Biochemist: A lone tryptophan sits among helical glutamates and isoleucines at this site on bacterial L-fucose mutarotase, our nanobody's target.

The target sequence is: MLKGISPLISPELLRFLMEMGHGDEIVFGDSNFPAASHAQRLVRADGHSITALLGAILPLFPLDYAVDYTAVLMVFRGDKEPDVWSKYKEILEIWSDGNKQFLTLPKPDFYERAKKAHCIVATSESEGFANMIIRKGVIRL

The starting nanobody is: EVQLVESGGGLVQAGESLRLSCAASGSTSGIRFMGWYRQPPGKQREGVAAIMRDGSTMYAESVKGRFAISKANAKNTVYLQMNSLRPEDTAVYYCKVATSGGIYWGQGTQVTVSS

The predicted pose of the binder on its target:
């Protein structure tokens, strides 16, 4: 454990977050996401929700200003948005300057983008259609 | 339209406490969250703490256990109790309020912690 670093961030997750350059992406997979078969680098965060992990990571993680979206989500089926998406919007607004909308991708496109990501975090998020991709920006000193 | 009035900043010695407050007035219906942010000298602004409509809270890890955020719903006021202050807590502290009408920032209040 390190001062100023959430205990939710494992040593391996911290290493991957630090290795990411500008424009690299990290995927958070819900409990049904095929993380192990799609990851270039896999981190398991079993027992944790995506919202908890975002709250731990976003204070340290600069979102990319070069794109016009705050996060990439997978297209949902049905008449209304997954409830978890409103929590995502709040967390992103709390820890960033995000007034941006989500970018949504159909499942095949989301999966292909996830395969190109620097790493995938496997979580125990039980909400359906909860998968998220965020893109690393730059740290200004 | 929302107006924010921040107060409680100042100069203190390491180990001491301060309490910041931020009162929101105007079109304050539908507050989604209220929060505190800080900009240390020569650095970019960073999140410190937030309190959501349902009363749940989030903290930067560097302040957990030392800072406590709270609100008074009847007054549309958010507080930041800052205990065990350290020189690295020196910054301009900003209030942010998110409503149905948008996101609003205060003008900031200086907190300086001497060793």
């Amino acid at each position: 454990m390190l001062k100023g670093i959430s205990p939710l961030i494992s040593p391996e997750l911290l290493r991957f977050l630090m290795e990411m350059g500008h424009g690299d992406e990290i995927v958070f997979g819900d409990s049904n996401f095929p993380a192990a078969s799609h990851a270039q680098r896999l981190v398991r965060a079993d027992g944790h929700s995506i919202t908890a992990l975002l709250g731990a990571i976003l204070p340290l993680f600069p979102l990319d200003y070069a794109v016009d979206y705050t996060a990439v989500l997978m297209v949902f089926r049905g008449d209304k948005e997954p409830d978890v998406w409103s929590k995502y919007k709040e967390i992103l607004e709390i820890w960033s300057d995000g007034n941006k909308q989500f970018l949504t991708l159909p499942k095949p496109d989301f999966y292909e983008r996830a395969k190109k990501a620097h790493c995938i975090v496997a979580t125990s998020e039980s909400e359906g259609f909860a998968n998220m991709i965020i893109r690393k920006g730059v740290i200004r000193l | 339209e929302v107006q924010l009035v921040e107060s409680g900043g100042g100069l203190v010695q390491a180990g001491e406490s301060l309490r910041l407050s931020c009162a929101a007035s105007g079109s304050t219906s539908g507050i989604r969250f209220m929060g505190w942010y800080r900009q240390p000298p020569g650095k970019q602004r960073e999140g410190v703490a937030a309190i959501m409509r349902d009363g749940s809270t989030m903290y930067a890890e560097s302040v957990k256990g030392r800072f406590a955020i709270s609100k008074a719903n009847a007054k549309n006021t958010v507080y930041l109790q800052m205990n065990s202050l350290r020189p690295e807590d020196t910054a301009v502290y900003y209030c942010k309020v998110a409503t149905s009408g948008g996101i609003y920032w205060g003008q900031g209040t200086q907190v300086t912690v001497s060793s």

How do they meet?

Structural biologist: Every structure and binding effect here is computed rather than measured. With sequential numbering instead of an antibody scheme, binder R32 in CDR1 forms a salt bridge with target E93. Binder F33, Y37, A50 and M52 gather around target I94, while binder M58 rests against target G55, I91 and that tryptophan, W95.

Biochemist: Tell me what the binder substitution Y59F does to affinity.

Structural biologist: Leaves it about unchanged, by prediction. Either ring at this CDR2 position only grazes target W95, so the hydroxyl seems dispensable. We keep the starting design.

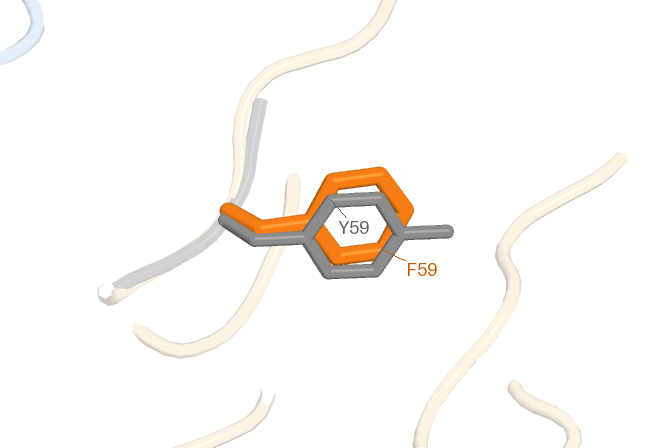
Y59F has no target residue near enough to draw; close-ups show old side chains in gray, new ones in orange and target residues in blue. Each close-up shows one of several predicted models, with close polar atoms joined by dashes; a bond that most other predictions lack is treated as absent in the text.

Biochemist: What's the binding verdict on R32N?

Structural biologist: Unfavorable: much weaker predicted binding. No reliable pose emerges. Asparagine is short and neutral, so it probably cannot replace arginine's salt bridge to target E93.

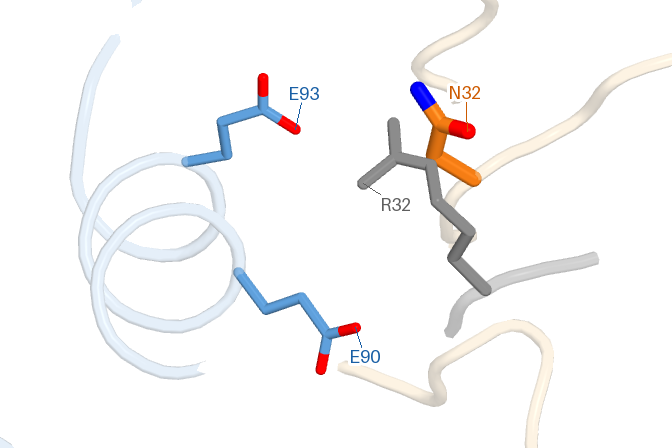
R32N beside target E90 and E93.

Biochemist: Would R32K, F33W and M58E together disrupt binding?

Structural biologist: Yes, severely, in the prediction. The variant has no dependable placement. It alters both CDR1 contacts with target E93 and puts a charge where methionine meets target I91 and W95, so I can't blame any one substitution.

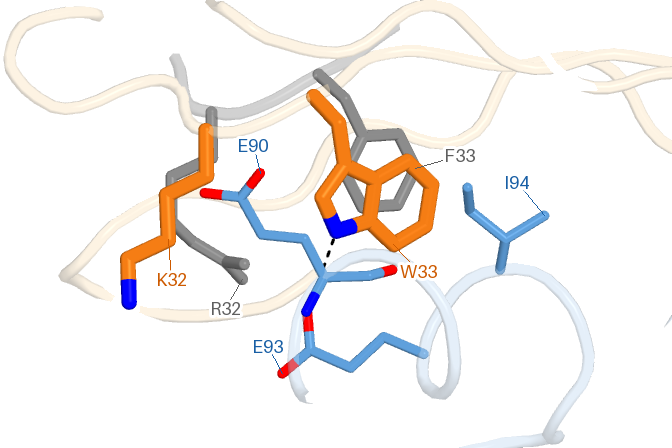
F33W and R32K near target E90, E93 and I94.

Biochemist: Does the F33N variant hold on to the target more tightly?

Structural biologist: Seemingly yes, with a far firmer predicted grip, making it the best design so far. Phenylalanine lies against target E93 and I94, whereas asparagine hydrogen-bonds to E93, suggesting that this carboxylate favors a donor nearby. Binder M52 also shifts from target I94 to K87 and E90. The gain comes despite binder I103 leaving target E93 and binder R32 nearing the target's similarly charged K89.

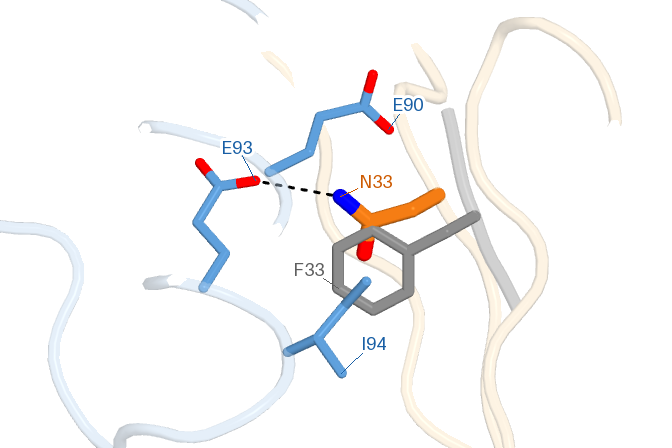
F33N with target E90, E93 and I94.

Biochemist: Tell me what adding R53S and I103F does to affinity.

Structural biologist: Raises it, as modelled, so both are carried forward. Serine in CDR2 keeps the backbone hydrogen bond to target E90 and adds one through its hydroxyl. In CDR3, isoleucine meets target N99, while the broader phenylalanine spans E93, D97 and N99. Either substitution could supply the gain.

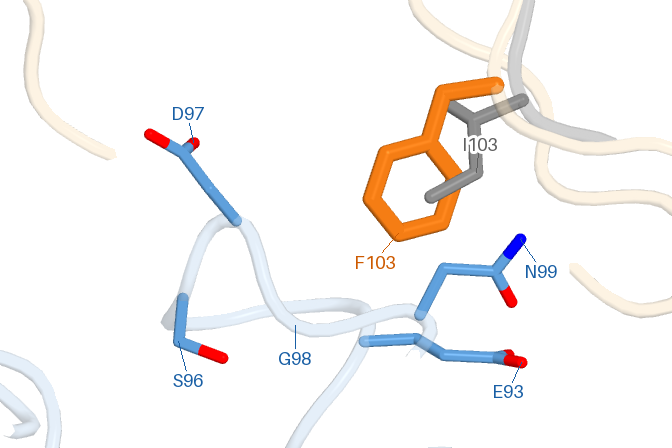
I103F beside target E93, D97 and N99.

Biochemist: What's the verdict on N33R, S53W and D54S?

Structural biologist: Unfavorable: computed binding is far weaker, with no trustworthy pose. Binder N33 hydrogen-bonds to target E90 and E93, and binder S53 to E90; bulky replacements may not fit that arrangement. Binder D54 only brushes target K87, though its replacement could also contribute.

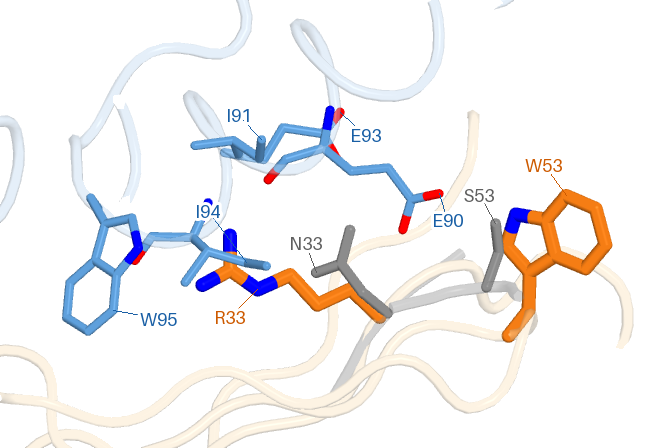
N33R and S53W, laid onto the earlier design's pose, near target E90, E93 and I94.

Biochemist: Would R32H with F103G disrupt binding?

Structural biologist: Yes, predicted binding is badly disrupted, and the pose is uncertain. Histidine is shorter than arginine and mostly neutral, a poor salt-bridge partner for target E93. Glycine removes the ring covering target E93, D97 and N99. Both losses plausibly matter.

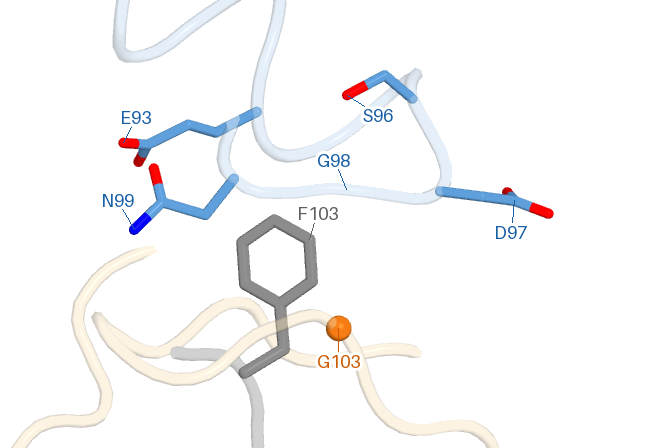
F103G with target E93, D97 and N99.

Biochemist: Does the variant with R32K alone hold on more tightly?

Structural biologist: Seemingly not; its modelled grip loosens greatly, leaving no convincing complex. Lysine keeps the positive charge, so I infer that pairing with target E93 also depends on arginine's reach or its flat guanidinium group, which can engage both carboxylate oxygens.

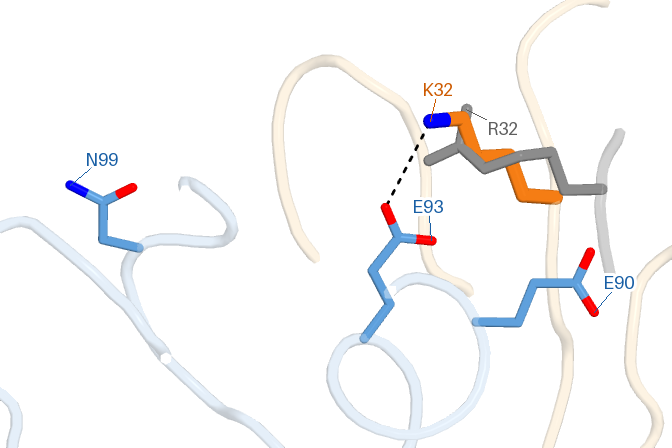
R32K near target E90, E93 and N99.

Biochemist: Tell me what S53N, G102I and F103L do to affinity.

Structural biologist: Lower it sharply, by prediction. The variant replaces the hydroxyl bonded to target E90, enlarges a glycine skimming target N99 and removes the ring beside target E93. Crowding or lost contact could be responsible, but without a settled pose I can't tell.

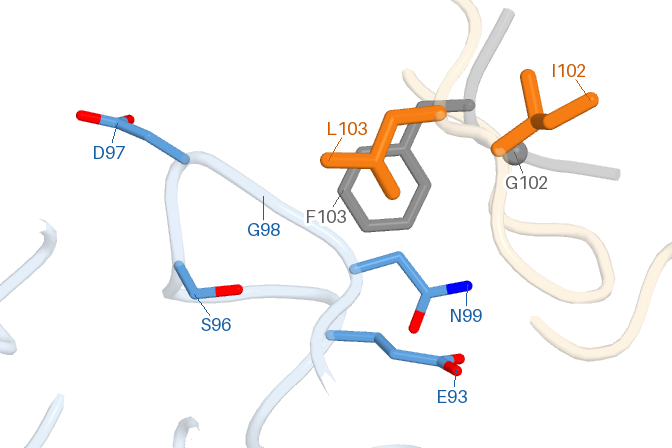
F103L and G102I beside target E93, D97 and N99.

Biochemist: What's the binding verdict on N33W, M52L and A98G?

Structural biologist: Favorable: stronger predicted binding, and this becomes the best design so far. Tryptophan keeps a hydrogen bond to target E93 while lying against E90, E93 and I94, apparently combining a donor with a broad surface. Leucine retains methionine's contacts with target K87 and I91 but trades E90 for the nonpolar I94. Glycine gives up a faint touch on target E93. Elsewhere, binder S56 gains a hydrogen bond to target K87, and binder K96 loses its bond to the target's E93 backbone. The credit belongs to the set.

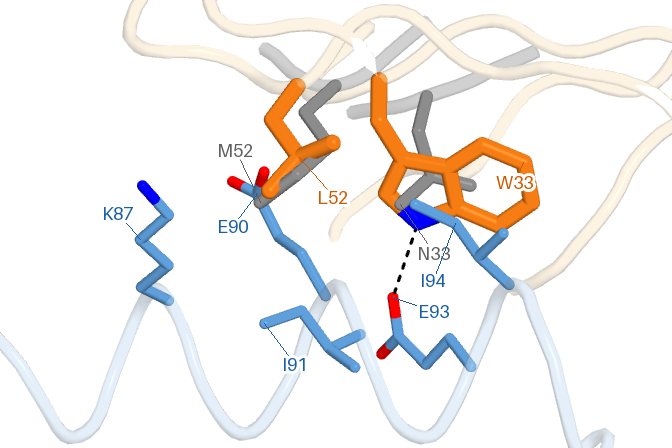
M52L and N33W with target K87, E90, I91, E93 and I94.

Biochemist: Would W33N with F103I disrupt binding?

Structural biologist: Yes, computed binding falls steeply. Asparagine still hydrogen-bonds to target E93 but lacks tryptophan's contact with E90 and I94. Isoleucine scarcely reaches target E93, where phenylalanine covers E93 and N99. New contacts, including binder Q44 against target R140, apparently can't make up for the two rings.

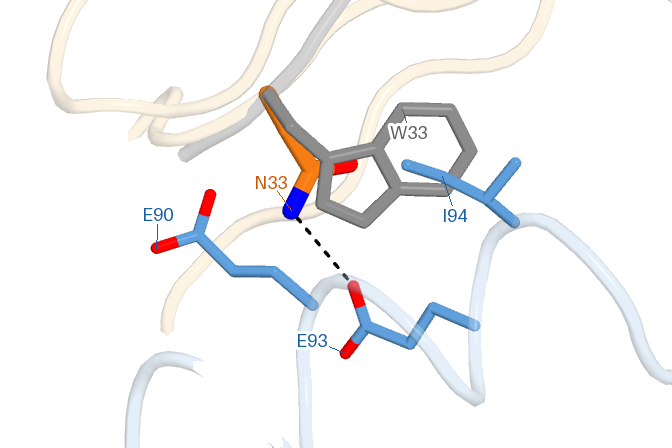
W33N beside target E90, E93 and I94.

Biochemist: Does the variant with W33N and L52M hold on more tightly?

Structural biologist: Seemingly not; its predicted grip is much looser. Asparagine keeps the bond to target E93 and touches I94, but covers less of the helix, and methionine swaps target K87 for E90. Binder G98 remains, so A98G alone doesn't seem to explain the earlier gain; W33, L52 or both appear necessary.

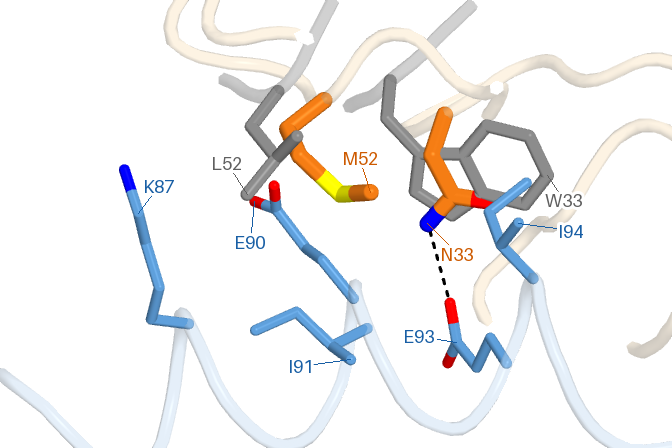
L52M and W33N near target K87, E90, E93 and I94.

Biochemist: Tell me what W33D, L52W and F103L do to affinity.

Structural biologist: Lower it greatly, as modelled, with no credible pose. Aspartate brings negative charge toward target E90 and E93, tryptophan may overfill leucine's space by target K87, I91 and I94, and F103L removes an aromatic contact. Any of these could hurt.

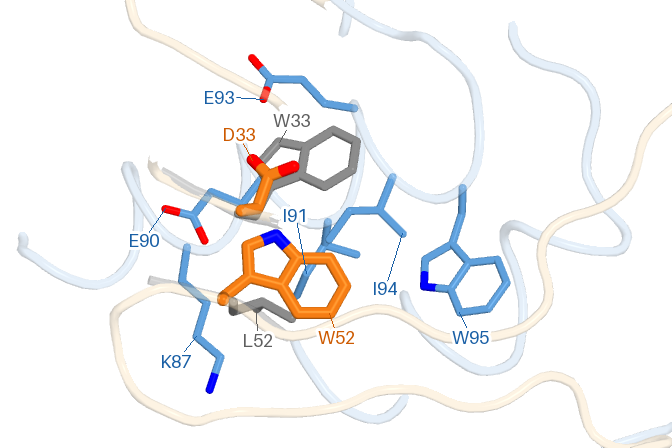
L52W and W33D, laid onto the earlier design's pose, with target K87, E90, E93 and I94.

Biochemist: What's the verdict on S53I, S56G and F103M?

Structural biologist: Unfavorable: much weaker computed binding. The serines' hydrogen bonds to target E90 and K87 vanish, and binder L52 leaves target I94, although binder K96 regains its backbone bond to target E93. Methionine preserves phenylalanine's contacts with target E93 and N99, so the serine replacements are likelier causes, though neither is isolated.

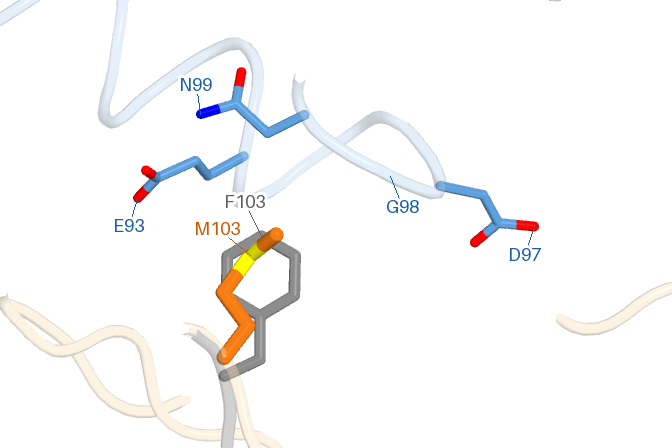
F103M beside target E93 and N99.

Biochemist: Would W33Y, L52W and F103Q disrupt binding?

Structural biologist: Yes, a large loss is predicted, and no clear pose remains. Tyrosine positions its donor differently from tryptophan and may miss target E93. Extra bulk near target I91 and I94, or losing the ring against target N99, could matter as much.

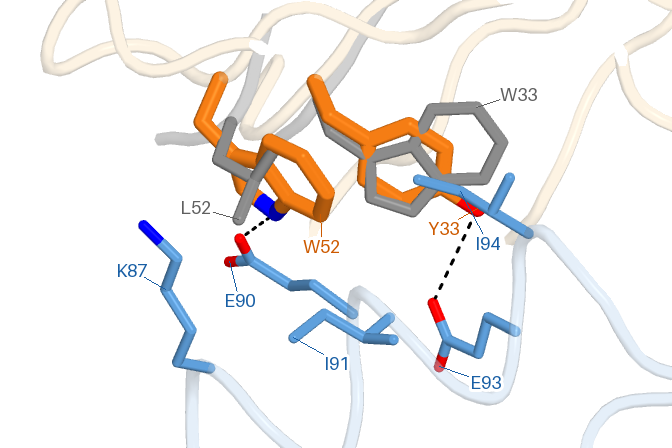
L52W and W33Y near target K87, I91, E93 and I94.

Biochemist: Does the variant with M58P and Y59M hold on more tightly?

Structural biologist: Seemingly not; the computed grip slackens markedly. Binder M58 reaches target G55, I91 and W95, whereas proline merely grazes I94. Binder S56 also loses its bond to target K87. Position 59 still just brushes target W95, so I suspect proline's short reach and constrained backbone.

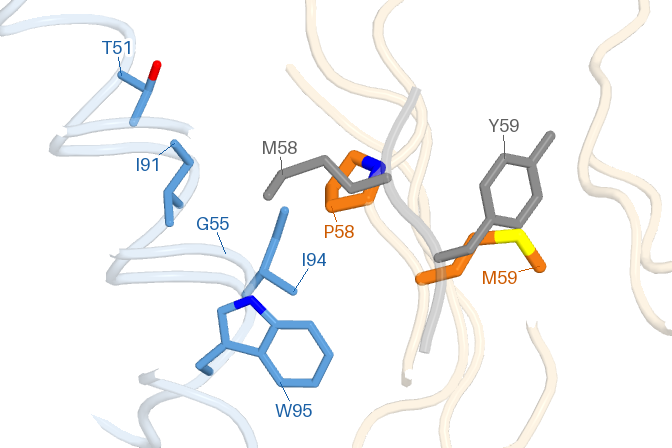
M58P and Y59M with target G55, I91, I94 and W95.

Biochemist: Tell me what W33Y, A50Y and Y59I do to affinity.

Structural biologist: Lower it drastically, by prediction, leaving the placement unresolved. Binder A50 already touches target I94 with just a methyl group, so tyrosine may collide there. The variant also gives up tryptophan's fit against target E90, E93 and I94 and alters a marginal W95 contact, so the cause stays open.

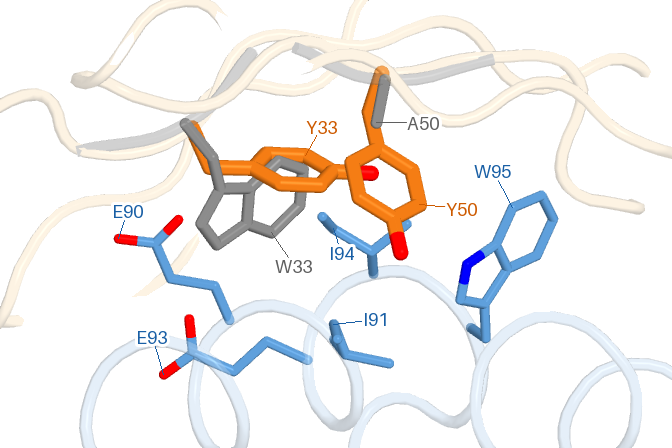
W33Y and A50Y, laid onto the earlier design's pose, near target E90, E93, I94 and W95.

Biochemist: What's the binding verdict on Y59S?

Structural biologist: Indifferent: no real predicted change, so Y59 stays. Serine, like tyrosine, makes only glancing contact with target W95, suggesting that the ring contributes little.

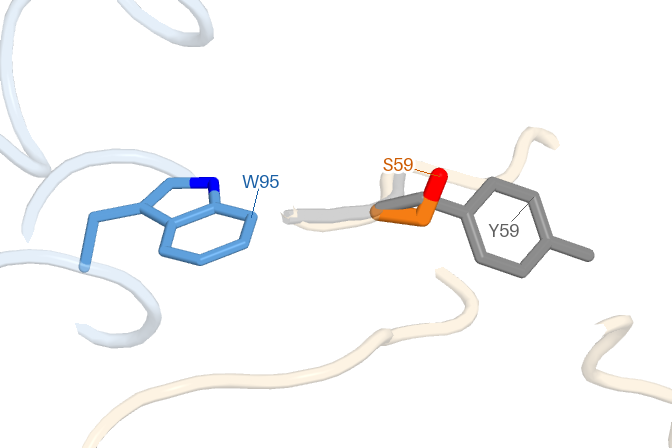
Y59S beside target W95.

Biochemist: Which design comes out best overall?

Structural biologist: The one carrying F33W, M52L, R53S, A98G and I103F relative to the start. Its predicted binding is far better, and its interface is confidently modelled.

Its sequence is: EVQLVESGGGLVQAGESLRLSCAASGSTSGIRWMGWYRQPPGKQREGVAAILSDGSTMYAESVKGRFAISKANAKNTVYLQMNSLRPEDTAVYYCKVGTSGGFYWGQGTQVTVSS

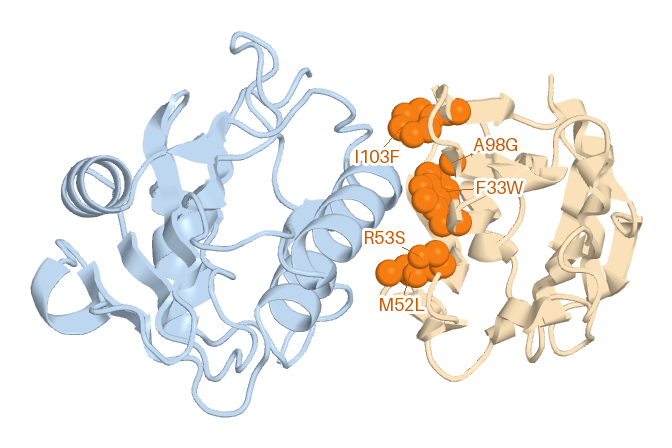
The whole final complex, with the target pale blue, the binder pale orange and side chains that differ from the start as orange spheres.

Biochemist: So what does this target want from a binder?

Structural biologist: The predictions favor polar partners for the helix's charged residues and snug nonpolar contact beside them. Around target E93, that means arginine at binder position 32, tryptophan at 33 for both hydrogen bonding and coverage, and probably phenylalanine at 103. In CDR2, they favor small polar side chains: binder S53 bonds to target E90, while binder S56 and D54 meet target K87 through a hydrogen bond and a salt bridge.

Binder A50, L52 and M58 cover target I91, I94 and W95. From the framework, Y37 bonds to the target's I94 backbone and E61 lies along target G4, I5 and S6. Binder position 59 tolerates phenylalanine or serine.

The clearest thing to avoid is replacing binder R32, even with lysine. Less certainly, because these substitutions come in groups, the predictions disfavor bulky residues at binder positions 50, 52 and 53, acidic ones at 33 and 58, proline at 58, and losing the ring at 103.